Side-chain swaps in a nanobody against YheE

The binder covered a patch of YheE, a Bacillaceae protein, where a helix bearing hydrophobic and acidic side chains lay beside aromatic strand residues and a short polar loop. All structures and outcomes here came from computation, and no affinity was measured.

Target sequence: MITHFQQKEIDRSIPDGKWSISFFHNKKRCTGYYHKNGDITWVNAPEDHEEDIKAIVHDLMLYHVYEDHDPNH

Starting nanobody: QVQLVESGGGLVQAGGSLRLSCAASESLSSLRAMGWFRQAPGPEREFVATIYLINDRTYYRNSVKGRFTISRDNAKNTVYLQMNNMKPEDTAVYYCAASKEIFSKRDLDYLYWGQGTQVTVSS

Predicted starting complex, target first:
């Protein structure tokens, strides 16, 4: 469904989101912001399957942030 | 303001089972995490279990893995803690907690708390 998922915590001086996210869906790059409450604000939204993609993104964010599996930290 | 009401506590023999319930005053869809903490006589409240309501991902304290199960019923706005093979060390006041933030790990991350229910495991 998605590939090359990346997330980066945003400087706390930016109030609209806590993490930037990017990934590929159907060979197109999707980007957005992941908020503390789990809401996603899209910059480049997926063209289809948005609810399924959100479910995968929630799992990946818990894996990388809550379980602390980010190799760059 | 979210209100949480625990029920199901009581006295149980070692090896026995209890199920705790935590009813929320609003839909679980407005929350992101719910969990259980416990406090025995002593210094600290300890984490027991958390369920992330967006995706049903669950996490447990190591000493309860395989014995305790957290679950939910959206129609009843309720989260449950099924406690099996209970031990005297499980004796504590159990607190339900809830958060509107997805990365809620420590008790300080949880904004809403129940009043607690006593669980006592006799030998």
């Amino acid at each position: 469904m998605i590939t090359h998922f990346q997330q980066k915590e945003i400087d706390r001086s930016i109030p609209d989101g806590k993490w930037s996210i990017s990934f590929f869906h159907n060979k197109k790059r999707c980007t957005g912001y992941y908020h503390k409450n789990g809401d996603i604000t899209w910059v480049n939204a997926p063209e289809d399957h948005e609810e399924d993609i959100k479910a995968i993104v929630h799992d990946l964010m818990l894996y990388h942030v809550y379980e602390d599996h980010d190799p760059n930290h | 303001q979210v209100q949480l009401v625990e029920s199901g506590g009581g006295l149980v023999q070692a090896g026995g089972s209890l199920r705790l319930s935590c009813a929320a005053s609003e839909s679980l869809s407005s929350l992101r995490a719910m969990g259980w903490f416990r406090q025995a006589p002593g210094p600290e409240r300890e984490f027991v279990a958390t369920i992330y309501l967006i995706n049903d991902r669950t996490y447990y304290r190591n000493s309860v893995k395989g014995r305790f199960t957290i679950s939910r019923d959206n129609a009843k706005n309720t989260v449950y803690l099924q406690m099996n093979n209970m031990k005297p060390e499980d004796t504590a006041v159990y607190y339900c907690a809830a958060s509107k933030e997805i990365f809620s790990k420590r008790d300080l991350d949880y904004l809403y708390w129940g009043q607690g229910t006593q669980v006592t495991v006799s030998s």

Numbering ran sequentially along each chain, without an antibody scheme. At the start, the binder's CDR2 lay along the target helix at H58, D59, L62, Y66 and E67. CDR3 reached both that helix and target W19, Y34 and K36, while CDR1 met target N37 and D39. Every swap was made in the binder, on the best design so far, called the reference.

Variant 1. With K105→S in CDR3, the predicted grip on the target was looser than before. Binder K105 had rested against target Y66 and hydrogen-bonded to its backbone. The variant could not be placed reliably, so its contacts were unknown, but serine may have been too short to lie along the ring. K105 stayed.

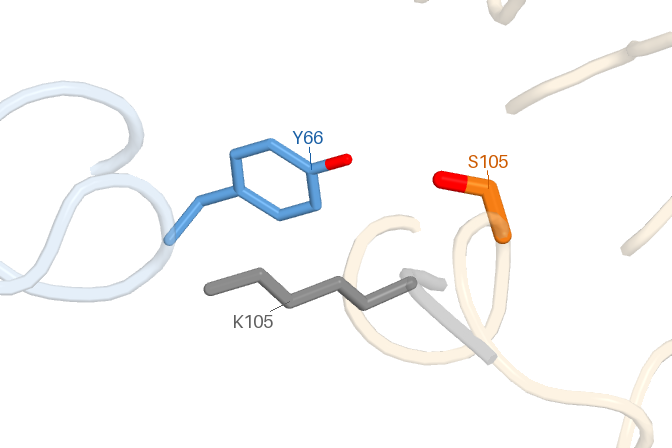
K105→S near target Y66, overlaid on the earlier design's pose, with the old side chain gray, the new one orange and target residues blue. The close-ups each come from a single predicted structure, whose polar contacts are dashed; the discussion ignores those that don't recur across predictions.

Variant 2. The R106→K variant, also in CDR3, showed reduced binding in the prediction. Binder R106 had made no lasting contact with the target, and the lysine version had no dependable binding position. The charge was conserved, and the contacts offered no explanation. The swap was dropped.

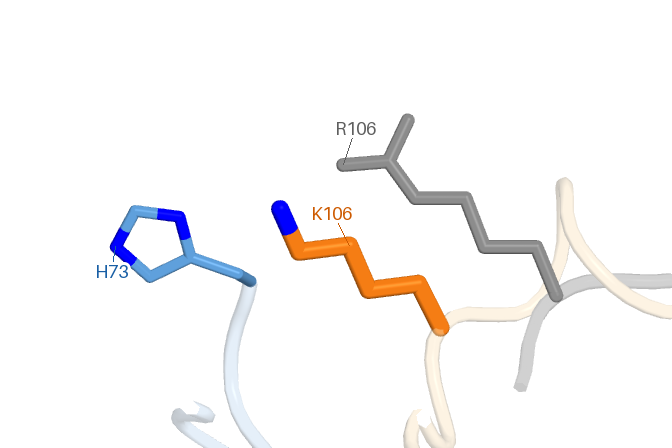
R106→K, shown with target H73.

Variant 3. The CDR3 set E101→L, I102→L and K105→R underperformed the reference in modelled binding. Binder E101 had leaned on target K36, I102 had touched Y34 and shared a backbone hydrogen bond with K36, and K105 had held Y66. No clear arrangement emerged for the variant. Removing an acid beside a target lysine could have hurt, but the swaps could not be judged separately, and none was kept.

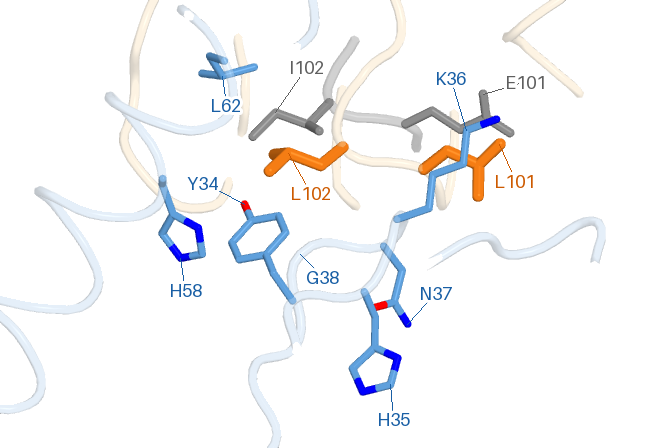
I102→L and E101→L, with target Y34, K36, N37, H58 and L62 among the residues drawn.

Variant 4. Once F103→H was made, the binder was expected to grip more loosely than the reference. This CDR3 phenylalanine had nestled among target W19, Y34, M61, L62, V65 and Y66. The histidine variant's placement was uncertain; a smaller, more polar ring probably suited those hydrophobic surroundings less well. F103 remained.

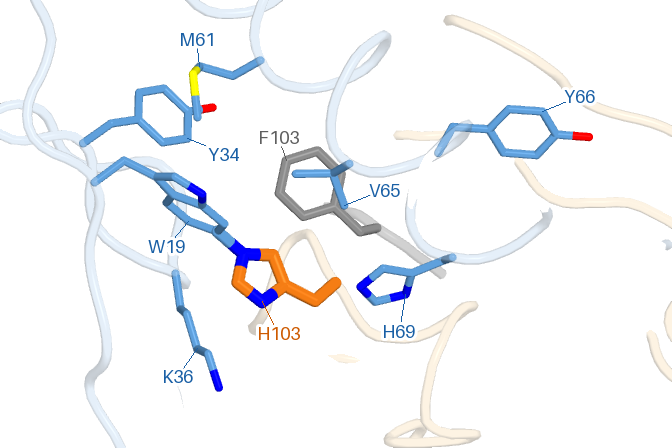
F103→H, with target W19, Y34, M61, V65 and Y66 among its neighbours.

Variant 5. With R32→M in CDR1, the reference was outperformed by a wide margin as a predicted binder. The arginine had formed a salt bridge with target D39, touched N37 and hydrogen-bonded to its backbone. Methionine gave these up and settled against target G38, where the absence of a side chain lets a flexible nonpolar group come close. CDR3 also shifted: binder I102 left target Y34 and gained packing against W19, K36 and M61, while F103 moved off W19 and Y34. The gain plausibly came from this reseating, which would have outweighed the lost salt bridge. This variant became the reference.

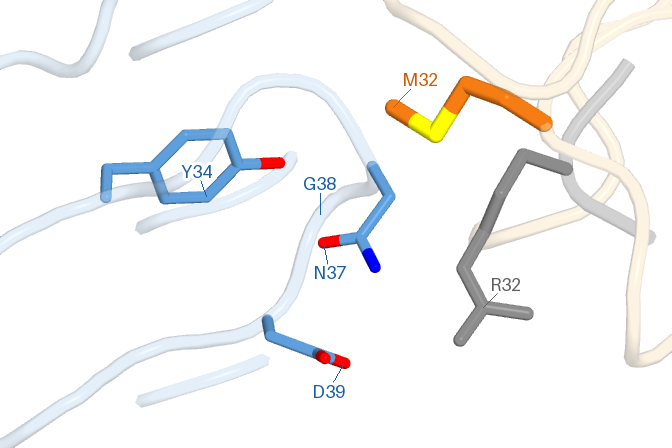
R32→M beside target Y34, N37, G38 and D39.

Variant 6. With E101→D, I102→L and S104→V in CDR3, predicted affinity was much lower. Binder E101 had lain against target K36, I102 now sat among W19, K36, M61, L62 and V65, and S104 only grazed V65, Y66 and D68. The modelling found no convincing fit for the variant. A shorter acid, a reshaped hydrophobe and added branching could each have disturbed the loop, and the set was discarded.

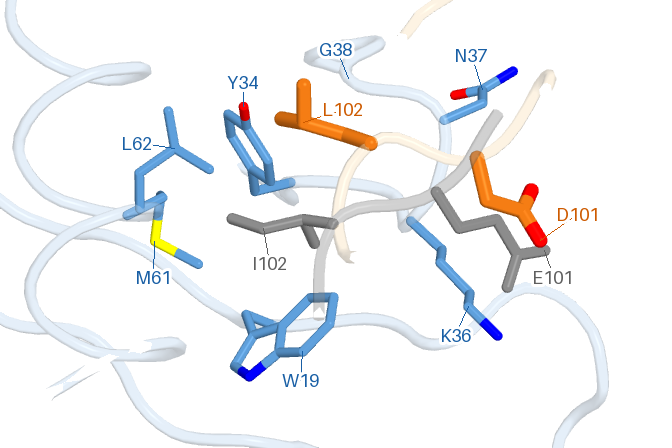
I102→L and E101→D, shown near target W19, Y34, K36, M61 and L62.

Variant 7. M32→Y in CDR1, with N55→D and Y59→F in CDR2, gave a far looser computed grip. Binder M32 had covered target G38, N55 had hydrogen-bonded to target D59, and binder Y59 had lain on Y66 and E67, hydrogen-bonding to the latter. The new contacts could not be established. Aspartate would have faced another acid, and phenylalanine lacked the hydroxyl, though neither effect was isolated. The reference stood.

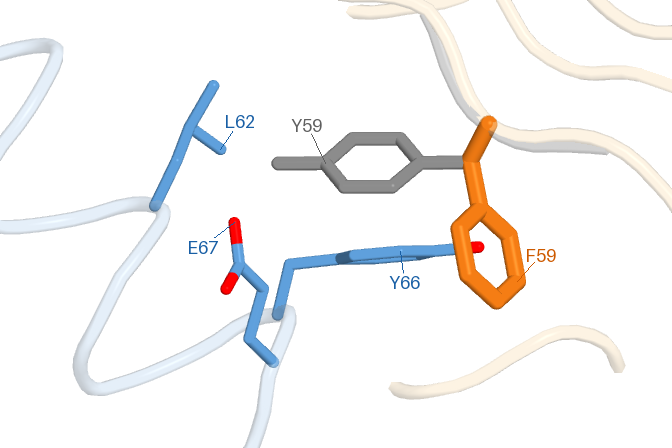
Y59→F overlaid on the earlier design's pose, with target L62, Y66 and E67.

Variant 8. The I102→L variant showed sharply reduced binding in the model. Isoleucine had occupied the hollow lined by target W19, K36, M61, L62 and V65, with its backbone bonded to K36. The leucine variant had no well-defined position on the target. Leucine is the same size but branches farther from the backbone, so shape seemed to matter in this version of the loop. I102 stayed.

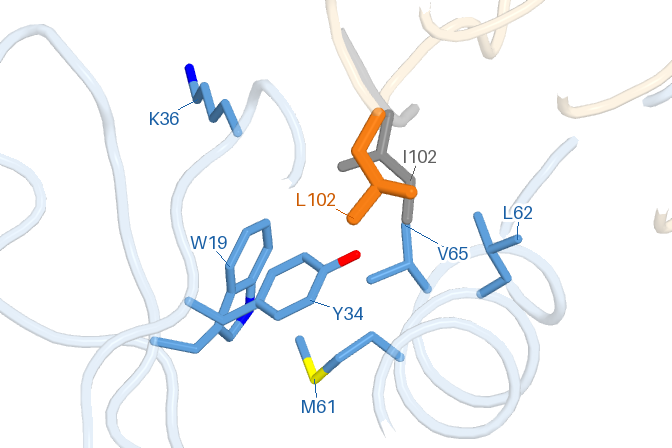
I102→L amid target W19, Y34, K36, M61, L62 and V65.

Variant 9. The set M32→W, Y52→T and Y59→K fell far behind the reference in predicted binding. Besides M32 on target G38, it replaced the CDR2 tyrosines that covered the helix: binder Y52 on target L62 and Y66, and binder Y59 on Y66 and E67. No trustworthy complex resulted. Lost aromatic surface or crowding by tryptophan may have been responsible, and the set was not retained.

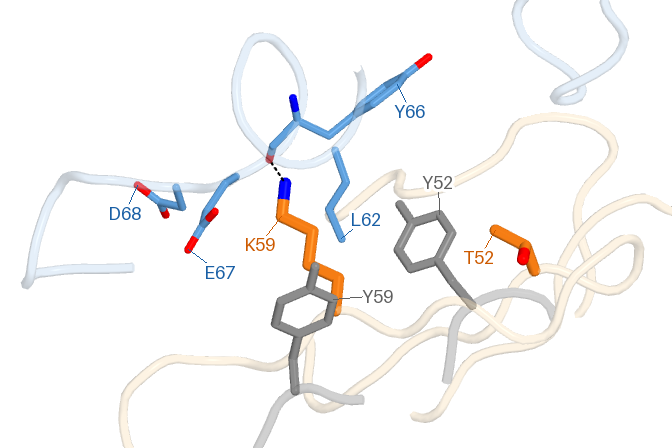
Y59→K and Y52→T, with target L62, Y66, E67 and D68.

Variant 10. After Y52→V, Y59→I and I102→F, the binder was predicted to hold the target much more loosely. Smaller aliphatic groups replaced the rings around target Y66, while a larger ring replaced the isoleucine between target W19 and the helix. How the variant sat was unresolved. All the replacements were hydrophobic, which suggested that hydrophobicity without matching shape was insufficient. The reference was unchanged.

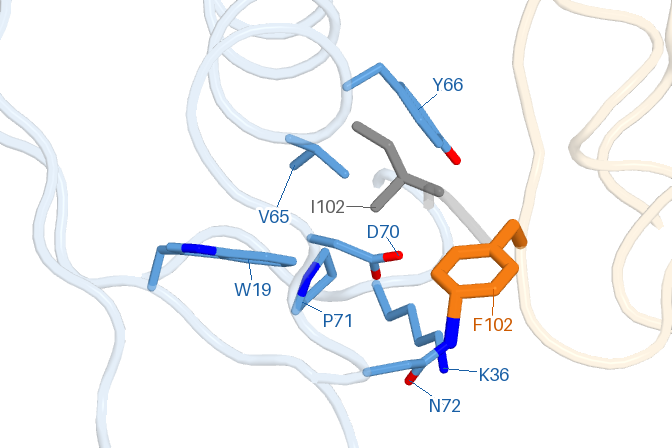
I102→F, with target W19, K36, V65 and Y66 among the residues drawn.

Variant 11. Y59→N left the reference as by far the better predicted binder. The tyrosine had combined packing on target Y66 and E67 with a hydrogen bond to E67. The variant's docking was too uncertain to read. Asparagine can also donate hydrogen bonds, but probably lacked the reach and the broad face needed here. Binder Y59 was kept.

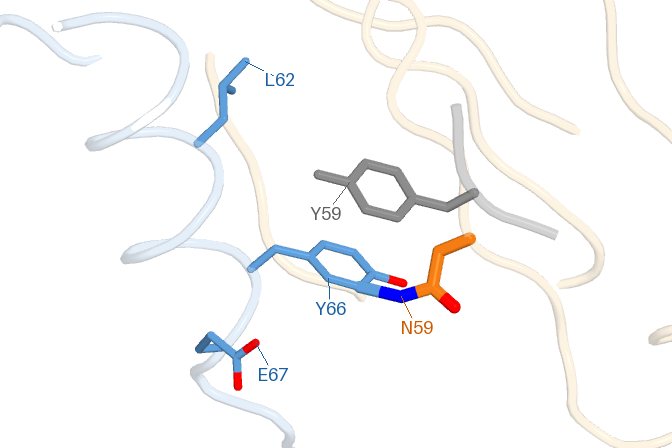
Y59→N next to target L62, Y66 and E67.

Variant 12. Once F103→P was in the sequence, computed affinity was lower. Phenylalanine had rested on target Y66, whereas proline only brushed V65 and Y66. Binder F47 and T50 came into contact with Y66, and M32 slid from target G38 to N37. Meanwhile, binder R57 lost its packing on L62 and Y59 lost its hydrogen bond to E67. As with histidine, giving up the large nonpolar ring seemed costly, and proline may also have reshaped the loop. F103 stayed.

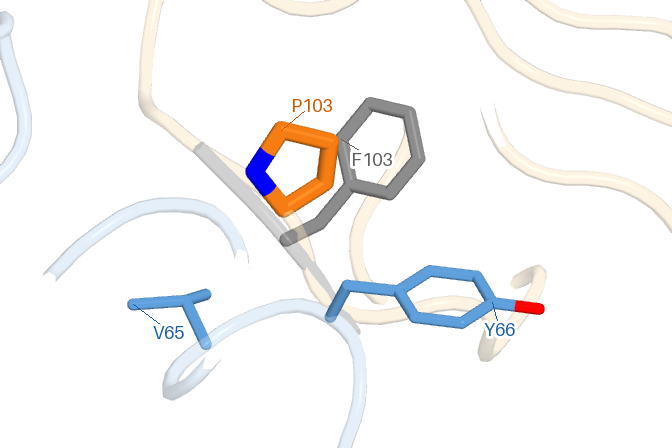
F103→P, shown with target V65 and Y66.

Variant 13. The R57→K swap in CDR2 loosened the modelled grip. In the reference, arginine formed salt bridges with target D59 and E67 and lay across L62. Lysine kept only the L62 contact. The charge was the same, so arginine's longer reach and broad guanidinium group likely made the difference. R57 was retained.

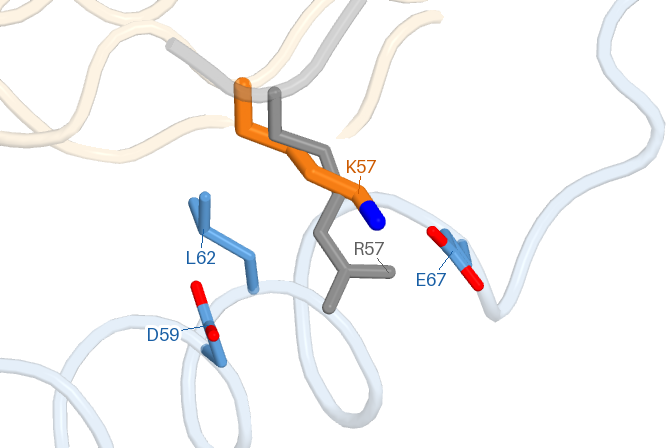
R57→K with target D59, L62 and E67.

Variant 14. The CDR3 variant carrying I102→W, S104→R and L108→W showed greatly reduced predicted binding. Binder I102 had filled the hollow by target W19, while S104 and L108 had only skimmed the surface around Y66. No credible binding mode appeared. Every swap added bulk, so crowding was plausible, although its location was unknown. None was carried forward.

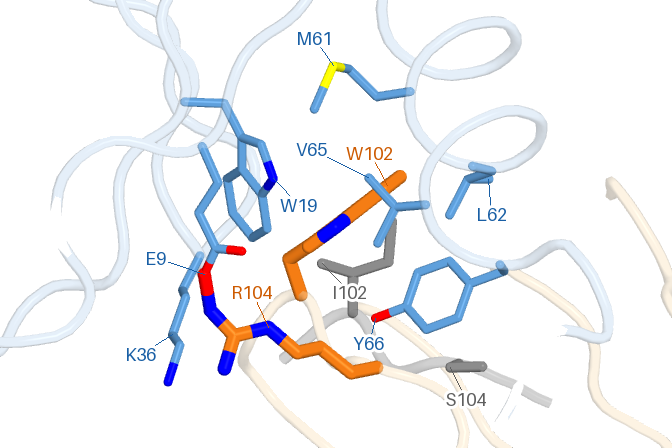
I102→W and S104→R, with target W19, K36, M61, L62, V65 and Y66 among the residues shown.

Variant 15. The CDR2 set I54→L, R57→D and Y59→F badly underperformed the reference in computed binding. Binder I54 had touched target H58, R57 had paired with the acids D59 and E67, and binder Y59 had hydrogen-bonded to E67. The variant's orientation remained in doubt. Reversing the charge beside those acids was a likely liability, but the accompanying swaps prevented a firm assignment. The set was dropped.

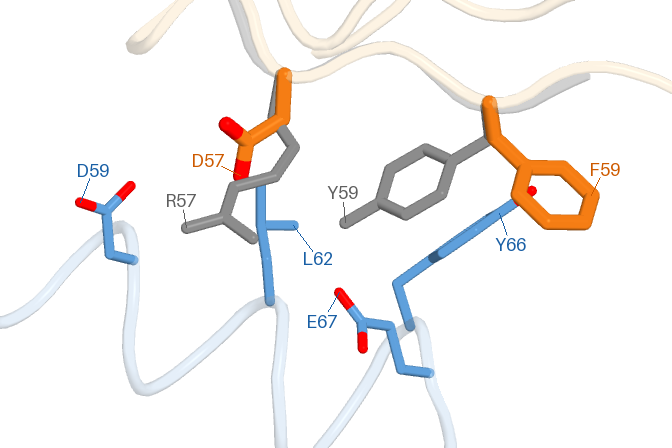
Y59→F and R57→D overlaid on the earlier design's pose, with target D59, L62, Y66 and E67.

Variant 16. Once I102→L, K105→R and R106→K were made in CDR3, the binder was expected to grip more tightly than the reference. Leucine kept the packing on target W19 and V65 and the backbone bond to K36, but no longer packed against K36, M61 or L62. R105 preserved the lysine's backbone bond to Y66 and its packing on Y66 and E67, and added a hydrogen bond to the E67 backbone. Position 106, which in this reference touched target D68 and formed a salt bridge with it, did the same as lysine.

The added bond may have helped, but no swap could be credited alone. I102→L had lost by itself on this same reference, and R106→K and a set containing K105→R had lost on the starting design. Their effects therefore appeared to depend on the surrounding sequence. This variant became the reference.

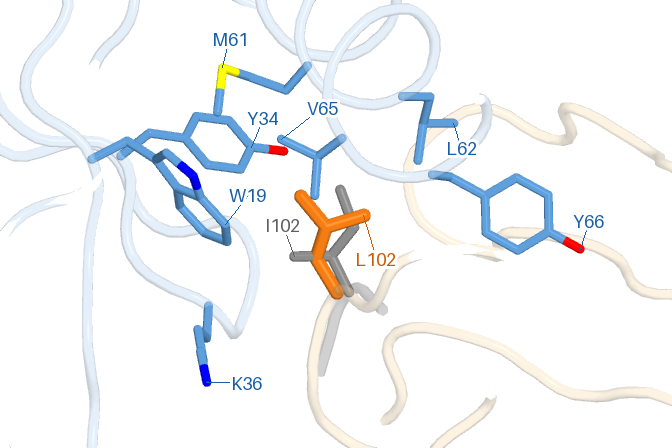
I102→L with target W19, Y34, K36, M61, L62, V65 and Y66.

The best design overall was variant 16, carrying R32→M, I102→L, K105→R and R106→K. Its predicted binding was far better than the start's, and its modelled interface was moderately confident.

Final nanobody: QVQLVESGGGLVQAGGSLRLSCAASESLSSLMAMGWFRQAPGPEREFVATIYLINDRTYYRNSVKGRFTISRDNAKNTVYLQMNNMKPEDTAVYYCAASKELFSRKDLDYLYWGQGTQVTVSS

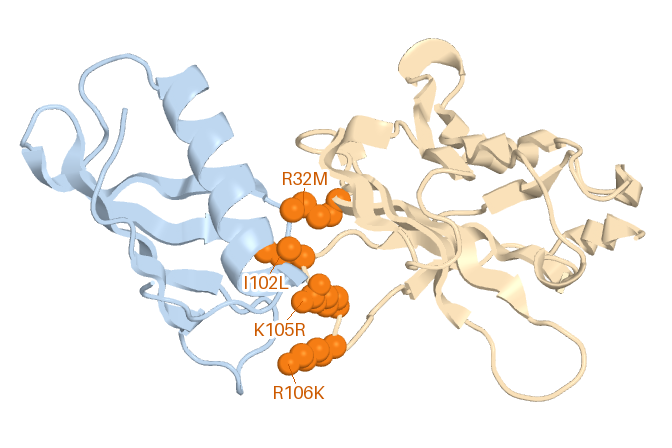
The whole final complex, with the target pale blue, the binder pale orange and side chains that differ from the start as orange spheres.

For this target, the predictions favored aromatic cover around its Y66, supplied by binder Y52, Y59 and F103, with the Y59 hydroxyl available to target E67. They favored arginine at binder 57 for the helix acids and methionine over arginine at 32, against target G38. Position 102 did best with a medium aliphatic side chain by target W19 and V65 and a backbone bond to K36: isoleucine, or leucine when accompanied by R105 and K106. Long basic side chains at 105 and 106 suited the target's Y66 to D68 stretch. Binder I54 and N55 kept their contacts with target H58 and D59, and E101 stayed on K36 despite lying near the like-charged D16; none of these was tested alone.

The predictions disfavored shortening binder 105 to serine, putting lysine at 57, and replacing the rings at 59 or 103 with smaller residues. On the weaker evidence of combined swaps, they also argued against acids facing the target's acidic helix and bulky aromatics at binder 32 or 102.